Designing a minibinder against the Azospirillum YfiR family protein

A phenylalanine on one of the target's helices is the landmark of this site, with aliphatic side chains to one side and a lysine to the other. The target is a YfiR family protein from Azospirillum, possibly a single domain of it, and the binder is a 77-residue miniprotein. All structures and binding effects described here are a model's predictions, and none has been measured.

Target sequence: MALGLALALAGVPGAGGGVGAASAEPLEAAVKATFLYKFIAFVSWPQTAFAAADSPFRLCVEGSDPFGELLDRAVAGQSAGGRPIELVRRPQFEKGAGCHVLYGTAPMDRLRGEPVLTVSDADAPGGSGAGAVITFMLREDRVRFVIDAAAAQDNRLAISSKLMSLAVRQ

Starting binder sequence: MADEVRVAVVDFGDDGELERQRIARRPADLPPRDRAVAEEAVREYRASGSDEEVSEFRFRLPDGSRRLVFLQRPAPA

In silico complex, binder last:
């Protein structure tokens, strides 16, 4: 019964949530959400990035959210290094906001030196955020990514050789 | 309907390591080793009656490796 009557056509309070500047390619967004979560296992943060032994691992989405519920489902009930994963969405995150991963398309140079895995997206409308550690791109029907090792180093992140080997050379 | 079902297959080895992924316009356009799980995902999707824009399916293969399959709801003709 397609009671998606919620067809919500009806001027839909919730309908605004996922519309607009989301990824133009929903399937590609699903793959990117998967990689975003999986990257955590390949990166080491300095201990000082966490306030306490039980502080959550904070995954932040800045601005337009191309993932919607796909990312929520990917991280639901998951942990990173024994820490619960907290998904936070805001129009903008300031320096010191406590993000461990931040996905967005605004310039990332403002976060240089912070222990944040900054992730941007070359396929987003308006292009990618400059200075990100990881930038997604679509290439030959695959979600690929490049890694800026100098940016990772500036943010005091250690990236595994396995993840480096999967990245496209710049 | 004979609509094309866009599909993405993400391959994780038997230890859950990220290996590779492919996106295709339909299961037949995937490399041979991924077609069977993609076709099974399409069967499950059609049986489910889901109206979600993207549906997710998980498979474990006999060799212990895992596949995560995403299907995009076909656009109206």
């Amino acid at each position: 019964m397609a009671l998606g009557l919620a067809l919500a056509l009806a001027g839909v309070p919730g309908a605004g949530g996922g519309v607009g500047a989301a990824s133009a390619e929903p399937l590609e967004a699903a793959v990117k959400a998967t990689f975003l979560y999986k990257f955590i296992a390949f990166v080491s943060w300095p201990q000082t990035a966490f306030a306490a032994a039980d502080s959550p691992f904070r995954l932040c989405v800045e601005g337009s959210d191309p993932f919607g519920e796909l990312l929520d489902r990917a991280v639901a009930g998951q942990s990173a290094g024994g820490r619960p994963i907290e998904l936070v969405r805001r129009p903008q995150f300031e320096k010191g906001a406590g993000c461990h991963v931040l996905y967005g398309t605004a310039p990332m140079d403002r976060l240089r030196g912070e222990p944040v895995l900054t992730v941007s997206d070359a396929d987003a409308p308006g292009g990618s955020g400059a200075g990100a550690v990881i930038t997604f791109m679509l290439r030959e029907d695959r979600v690929r990514f490049v890694i800026d090792a100098a940016a990772a180093q500036d943010n005091r992140l250690a990236i595994s050789s396995k993840l480096m080997s999967l990245a496209v050379r710049q | 309907m004979a609509d094309e079902v866009r599909v993405a297959v993400v391959d994780f080895g038997d230890d859950g390591e990220l290996e590779r992924q492919r996106i295709a316009r339909r299961p037949a356009d995937l490399p041979p080793r991924d077609r069977a799980v993609a076709e099974e995902a399409v069967r499950e999707y059609r049986a489910s009656g889901s109206d979600e824009e993207v549906s997710e399916f998980r498979f474990r293969l006999p060799d212990g490796s895992r596949r995560l399959v995403f299907l995009q709801r076909p656009a109206p003709a």

The phenylalanine is target Phe35, which shares its helical surface with Leu27, Glu28, Val31, Thr34 and Lys38. Nearby, the target's loop residue Asp141 leads into a strand carrying Arg142 and Val143. The binder meets this site with four strands and several loops. Each mutant is made from the current lead, the best design so far, and compared with it.

Mutant 1. Binder mutations Ala8Arg and Leu71Glu together are predicted to diminish binding sharply. Ala8, in strand 1, lightly brushes target Leu27 and Val31, and Leu71, in strand 4, brushes Leu27. The mutant has no reliably modelled binding position, so its contacts are unknown. Charged side chains probably suit this nonpolar patch poorly, and arginine may also be too large, but the two effects cannot be separated. Both mutations are dropped.

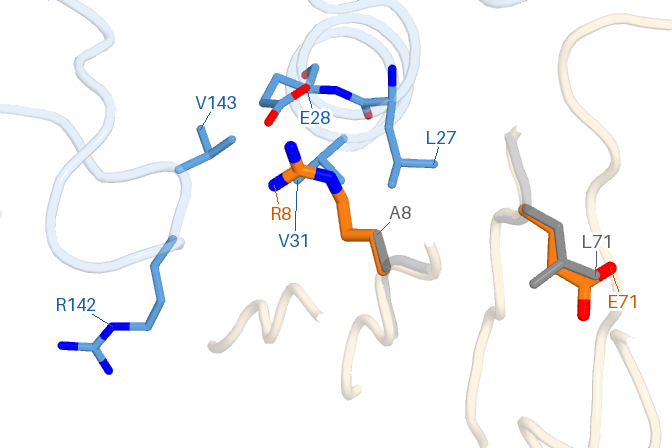
Ala8Arg and Leu71Glu overlaid on the earlier complex near Leu27, Glu28 and Val31, with old side chains in gray, new ones in orange and target residues in blue. Each close-up shows one of several predicted models, with close polar atoms joined by dashes; only those that persist from model to model count as bonds in the text.

Mutant 2. Leu18Ile scores about level with the current lead. Leucine in this binder loop rests against target Phe35. Isoleucine keeps that contact and also reaches Lys38, while the binder shifts on the target. The swap preserves size and hydrophobicity, and the added contact brings no clear benefit here, so the starting design remains the lead.

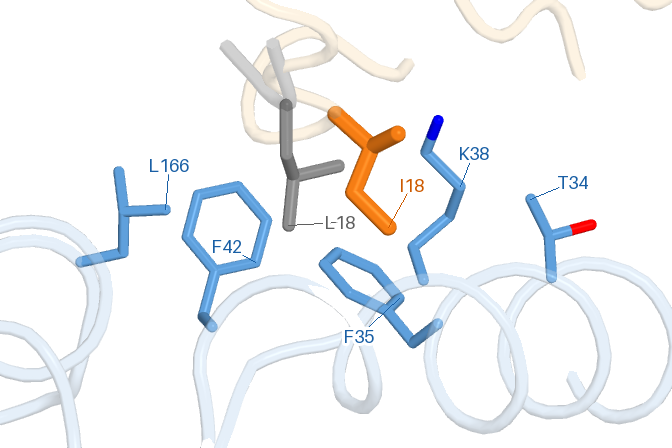
Leu18Ile with target Thr34, Phe35 and Lys38.

Mutant 3. For Ile23Arg, the predicted effect is strongly negative. Binder Ile23, in strand 2, lies against target Glu28 and Asp141, and its backbone hydrogen-bonds to the backbone of Asp141. With arginine, the model cannot place the binder with confidence. Acidic neighbours might seem to invite a positive charge, but the spot may need a compact, branched side chain that supports the backbone pairing. Ile23 stays.

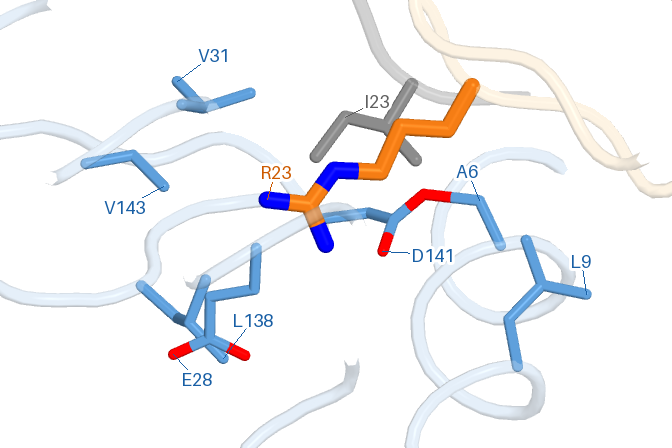
Ile23Arg among target Glu28, Val31, Leu138, Asp141 and Val143.

Mutant 4. The Arg6His mutant is expected to be a weaker binder. Arg6, in a binder loop, leans on target Leu27 and forms a salt bridge with Glu28. The shorter, mostly neutral histidine does neither and contacts Ser23 instead. The binder moves, its Ile23 gaining target Leu27 and its Leu68 losing Thr34. The cost could lie in this rearrangement as much as in the missing salt bridge. The mutation is discarded.

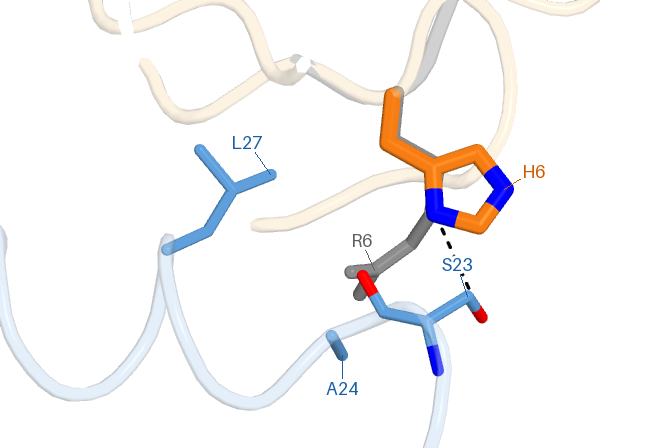
Arg6His near target Ser23, Ala24 and Leu27, with the old binder overlaid on the new complex.

Mutant 5. The pair Asp11Arg and Arg20Glu scores above the current lead. Binder position 11, in strand 1, has no lasting target contact before or after. Arg20, in strand 2, has none either, while Glu20 just reaches target Arg142. The binder resettles, giving up the hydrogen bond from its Gly16 backbone to target Lys38 and the contact of its Leu68 with Thr34. Removing a positive charge near Arg142 may help, but neither mutation is tested alone and the contacts explain little. Both are carried into the new lead.

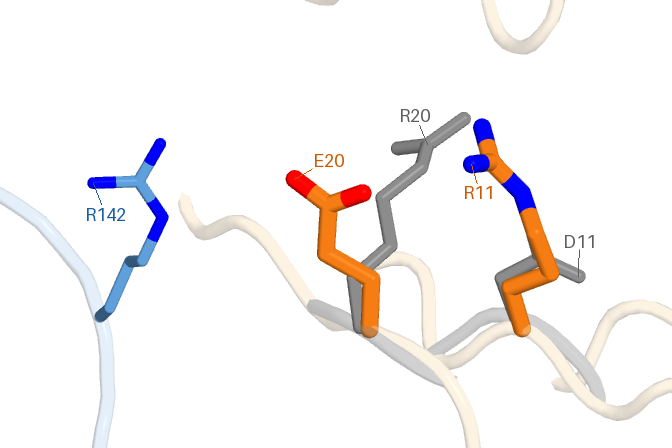
The Asp11Arg and Arg20Glu mutant, shown with target Arg142.

Mutant 6. Gln21Met scores below the current lead. Binder Gln21, in strand 2, nestles among target Val31, Phe35, Arg142 and Val143 and hydrogen-bonds to the Val143 backbone. Methionine keeps the three hydrophobic neighbours but loses Arg142 and the hydrogen bond. As the binder shifts, its Glu52 also loses a salt bridge with target Arg73. Despite the greasy surroundings, the position seems to need a polar group to satisfy the target backbone. The lead keeps glutamine.

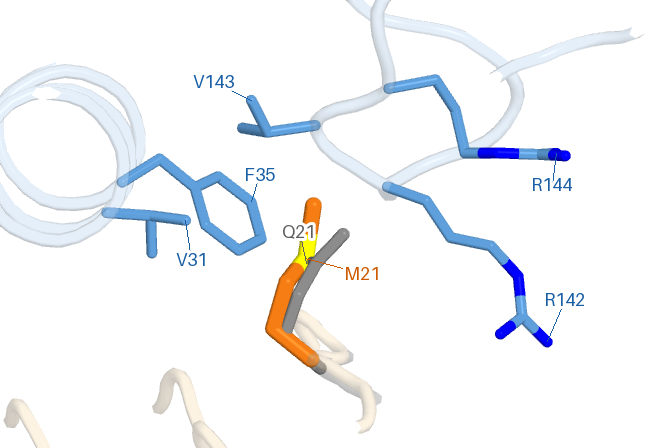
Gln21Met with target Val31, Phe35, Arg142 and Val143, the old binder overlaid on the new complex.

Mutant 7. Leu18Ile, now made alongside Arg11 and Glu20, is predicted to boost binding. Where leucine contacts target Phe35, isoleucine spans Thr34, Phe35 and Lys38. Binder Gly16 recovers its backbone hydrogen bond to Lys38, and binder Phe12 and Ile23 pick up Thr34 and Leu27, respectively. Branching close to the backbone may seat the loop better in this arrangement. The same mutation is neutral in mutant 2, so its value evidently depends on the rest of the binder. Ile18 joins the lead.

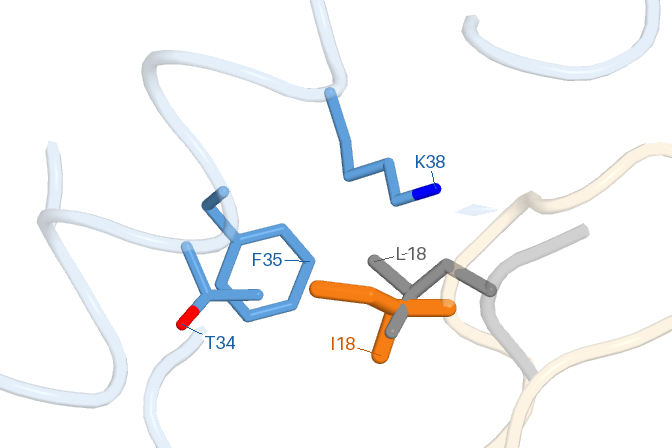
Leu18Ile against target Thr34, Phe35 and Lys38, with the old binder overlaid on the new complex.

Mutant 8. With Gln21Asn, the predicted effect is positive. Asparagine, one carbon shorter, gives up target Phe35 but retains Val31, Arg142, Val143 and the hydrogen bond to the Val143 backbone. Elsewhere, binder Val10 gains target Val31, Asp15 gains Phe42 and Glu17 gains Leu166, although Arg6 loses its salt bridge with Glu28. The shorter amide plausibly lets the binder settle closer while keeping the bond that methionine cannot make. This mutant becomes the lead.

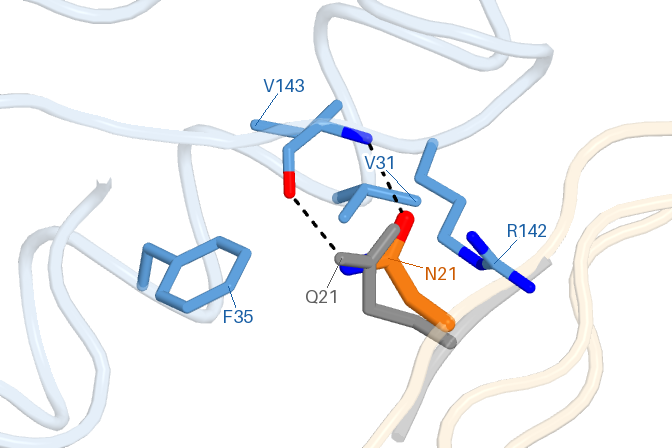
Gln21Asn beside target Val31, Phe35, Arg142 and Val143.

Mutant 9. Glu17Gln combined with Glu20Gly leaves predicted binding essentially unchanged. In the lead, binder loop residue Glu17 contacts target Phe42 and Leu166 and forms a salt bridge with Lys162, and Glu20 now forms one with Arg142. Gln17 keeps only Phe42, and Gly20 has no persistent partner. The binder shifts, restoring the bridge from its Arg6 to Glu28, while its Phe12 and Ile18 leave Thr34 and its Asp15 leaves Phe42. The two lost salt bridges may contribute little, or the rearrangement may compensate. Neither mutation is kept.

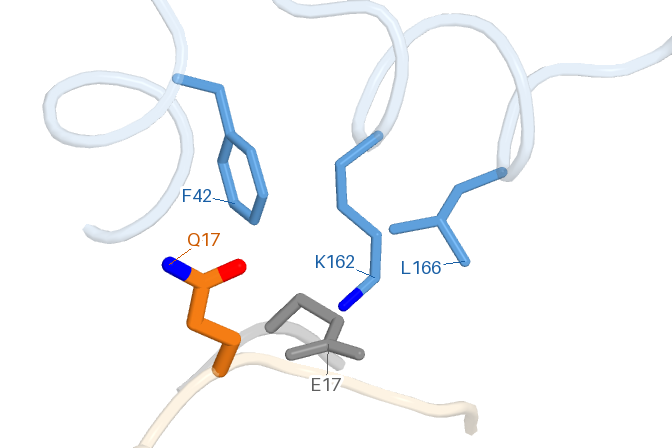
Glu17Gln near target Phe42, Lys162 and Leu166.

Mutant 10. Glu56Ala has a neutral predicted effect. Binder Glu56, in strand 3, only grazes target Arg73, and alanine makes an equally faint contact with Pro13. The glutamate appears to add little to the interface, and the lead is unchanged.

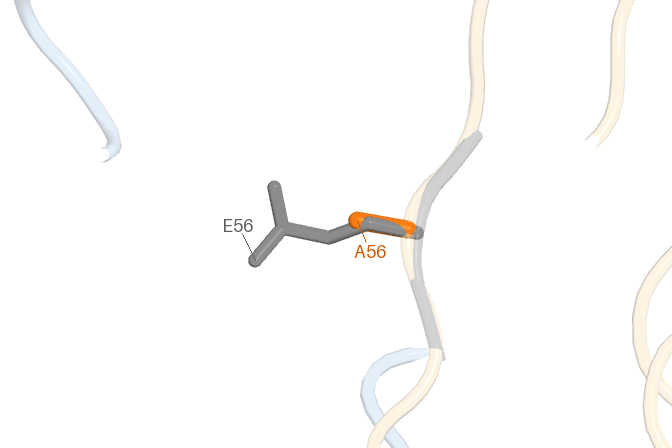
Glu56Ala with the old binder overlaid on the new complex and no target residue near enough to draw.

Mutant 11. The Gln72Arg mutant is expected to bind about as well as the current lead. In binder strand 4, both side chains lie against target Pro26 and Leu27, though the binder moves and its Arg6 loses Leu27. The carbon stem that the two share probably supplies the contact, whatever the charge at the tip. Gln72 is retained.

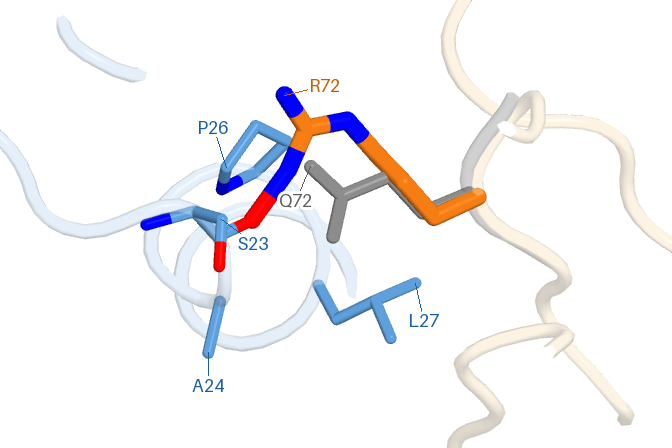
Gln72Arg next to target Pro26 and Leu27.

Mutant 12. Glu52Arg scores on a par with the current lead. The salt bridge between this binder loop residue and target Arg73 gives way to a contact between two like charges. However, binder Glu56 takes over the bridge to Arg73, and binder Val54 gains target Leu27. Having a second acid nearby may be what makes the charge reversal tolerable. It is not carried forward.

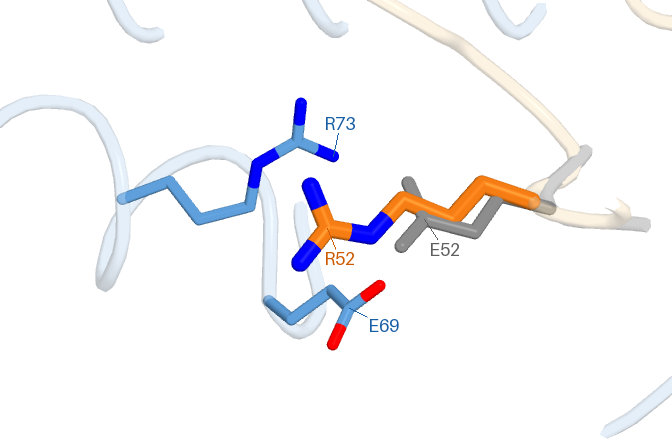
Glu52Arg near target Glu69 and Arg73.

Mutant 13. Asp15Asn makes no clear difference to predicted binding. Aspartate in this binder loop sits against target Phe42, whereas asparagine only skims Phe42 and Lys162. Neither the charge nor the closer contact seems important, and Asp15 stays.

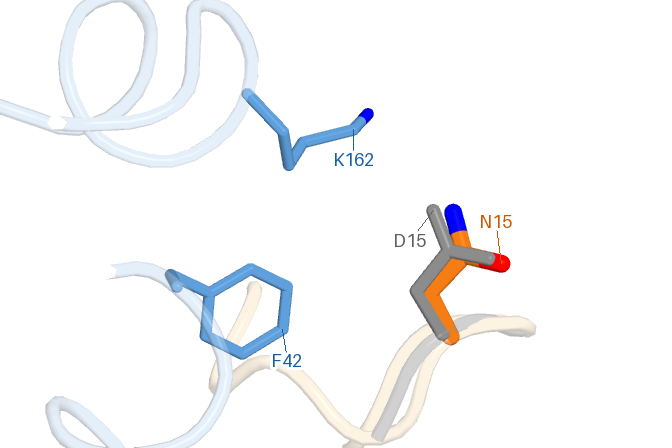
Asp15Asn by target Phe42 and Lys162, with the old binder overlaid on the new complex.

Mutant 14. For Glu56Ile, predicted binding again matches the current lead. Isoleucine makes fuller contact with target Arg73 than glutamate does, but the binder shifts and its Arg22 loses target Asp141. Acidic, small and branched side chains all fare alike at binder position 56, suggesting a permissive edge of the interface. The lead stands.

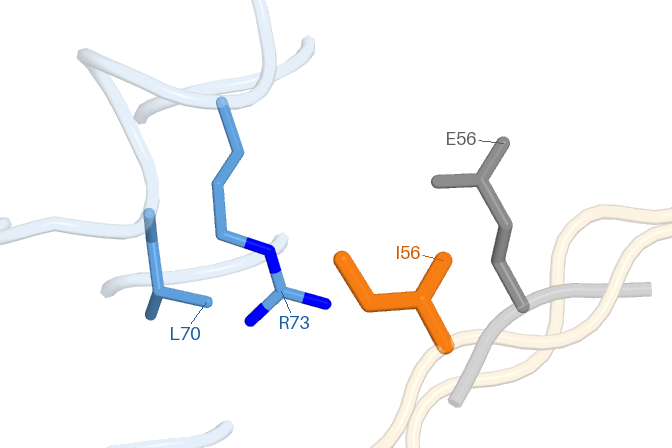
Glu56Ile with target Leu70 and Arg73.

Mutant 15. Arg6Glu is predicted neither to boost nor to diminish binding appreciably. Binder Arg6 rests on target Leu27, which glutamate hardly reaches, and binder Val10 loses target Val31 as the complex adjusts. This lead already lacks the salt bridge to Glu28, which may be why replacing arginine costs less than in mutant 4. The mutation is not adopted.

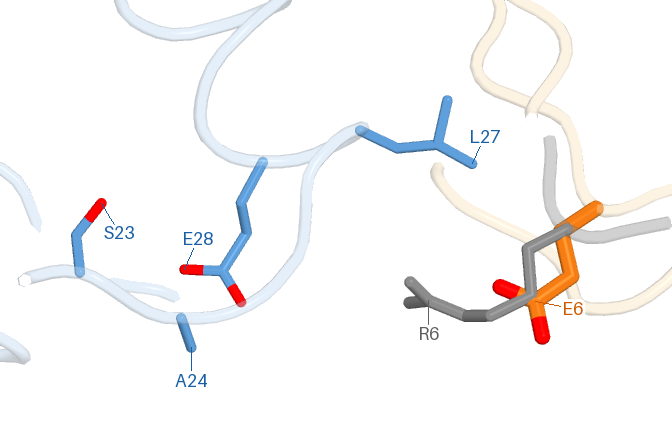
Arg6Glu near target Leu27 and Glu28.

The best design overall is mutant 8, which carries Asp11Arg, Leu18Ile, Arg20Glu and Gln21Asn. It scores far above the starting design, and its interface is modelled with confidence.

Final binder sequence: MADEVRVAVVRFGDDGEIEENRIARRPADLPPRDRAVAEEAVREYRASGSDEEVSEFRFRLPDGSRRLVFLQRPAPA

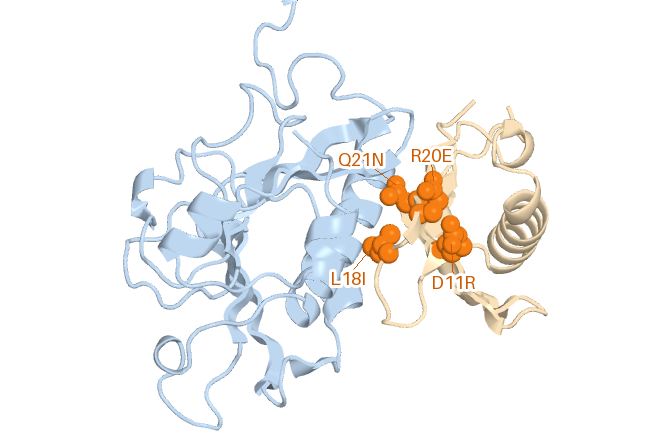
The final complex, with the target in pale blue, the binder in pale orange and side chains that differ from the start as orange spheres.

The predictions favor a binder that hydrogen-bonds to the target backbone at Asp141 and Val143 while covering the helical surface from Leu27 to Lys38. Binder position 21 does best with a short amide, asparagine, and position 23 with isoleucine rather than arginine. Isoleucine at 18 is favored against target Thr34, Phe35 and Lys38 once Arg11 and Glu20 are present. Binder Val10, Phe12, Val54 and Phe70 supply further nonpolar contacts, though none is tested by mutation.

The predictions argue against methionine at binder position 21, histidine at 6 (tested only in the starting design), and charging positions 8 and 71 together beside target Leu27 and Val31. They are largely indifferent to the changes tried at 15, 52, 56 and 72, and to removing the acids at 17 and 20 together. For this target, backbone hydrogen bonds and well-fitted side chains in the centre appear to matter more than salt bridges around the edge.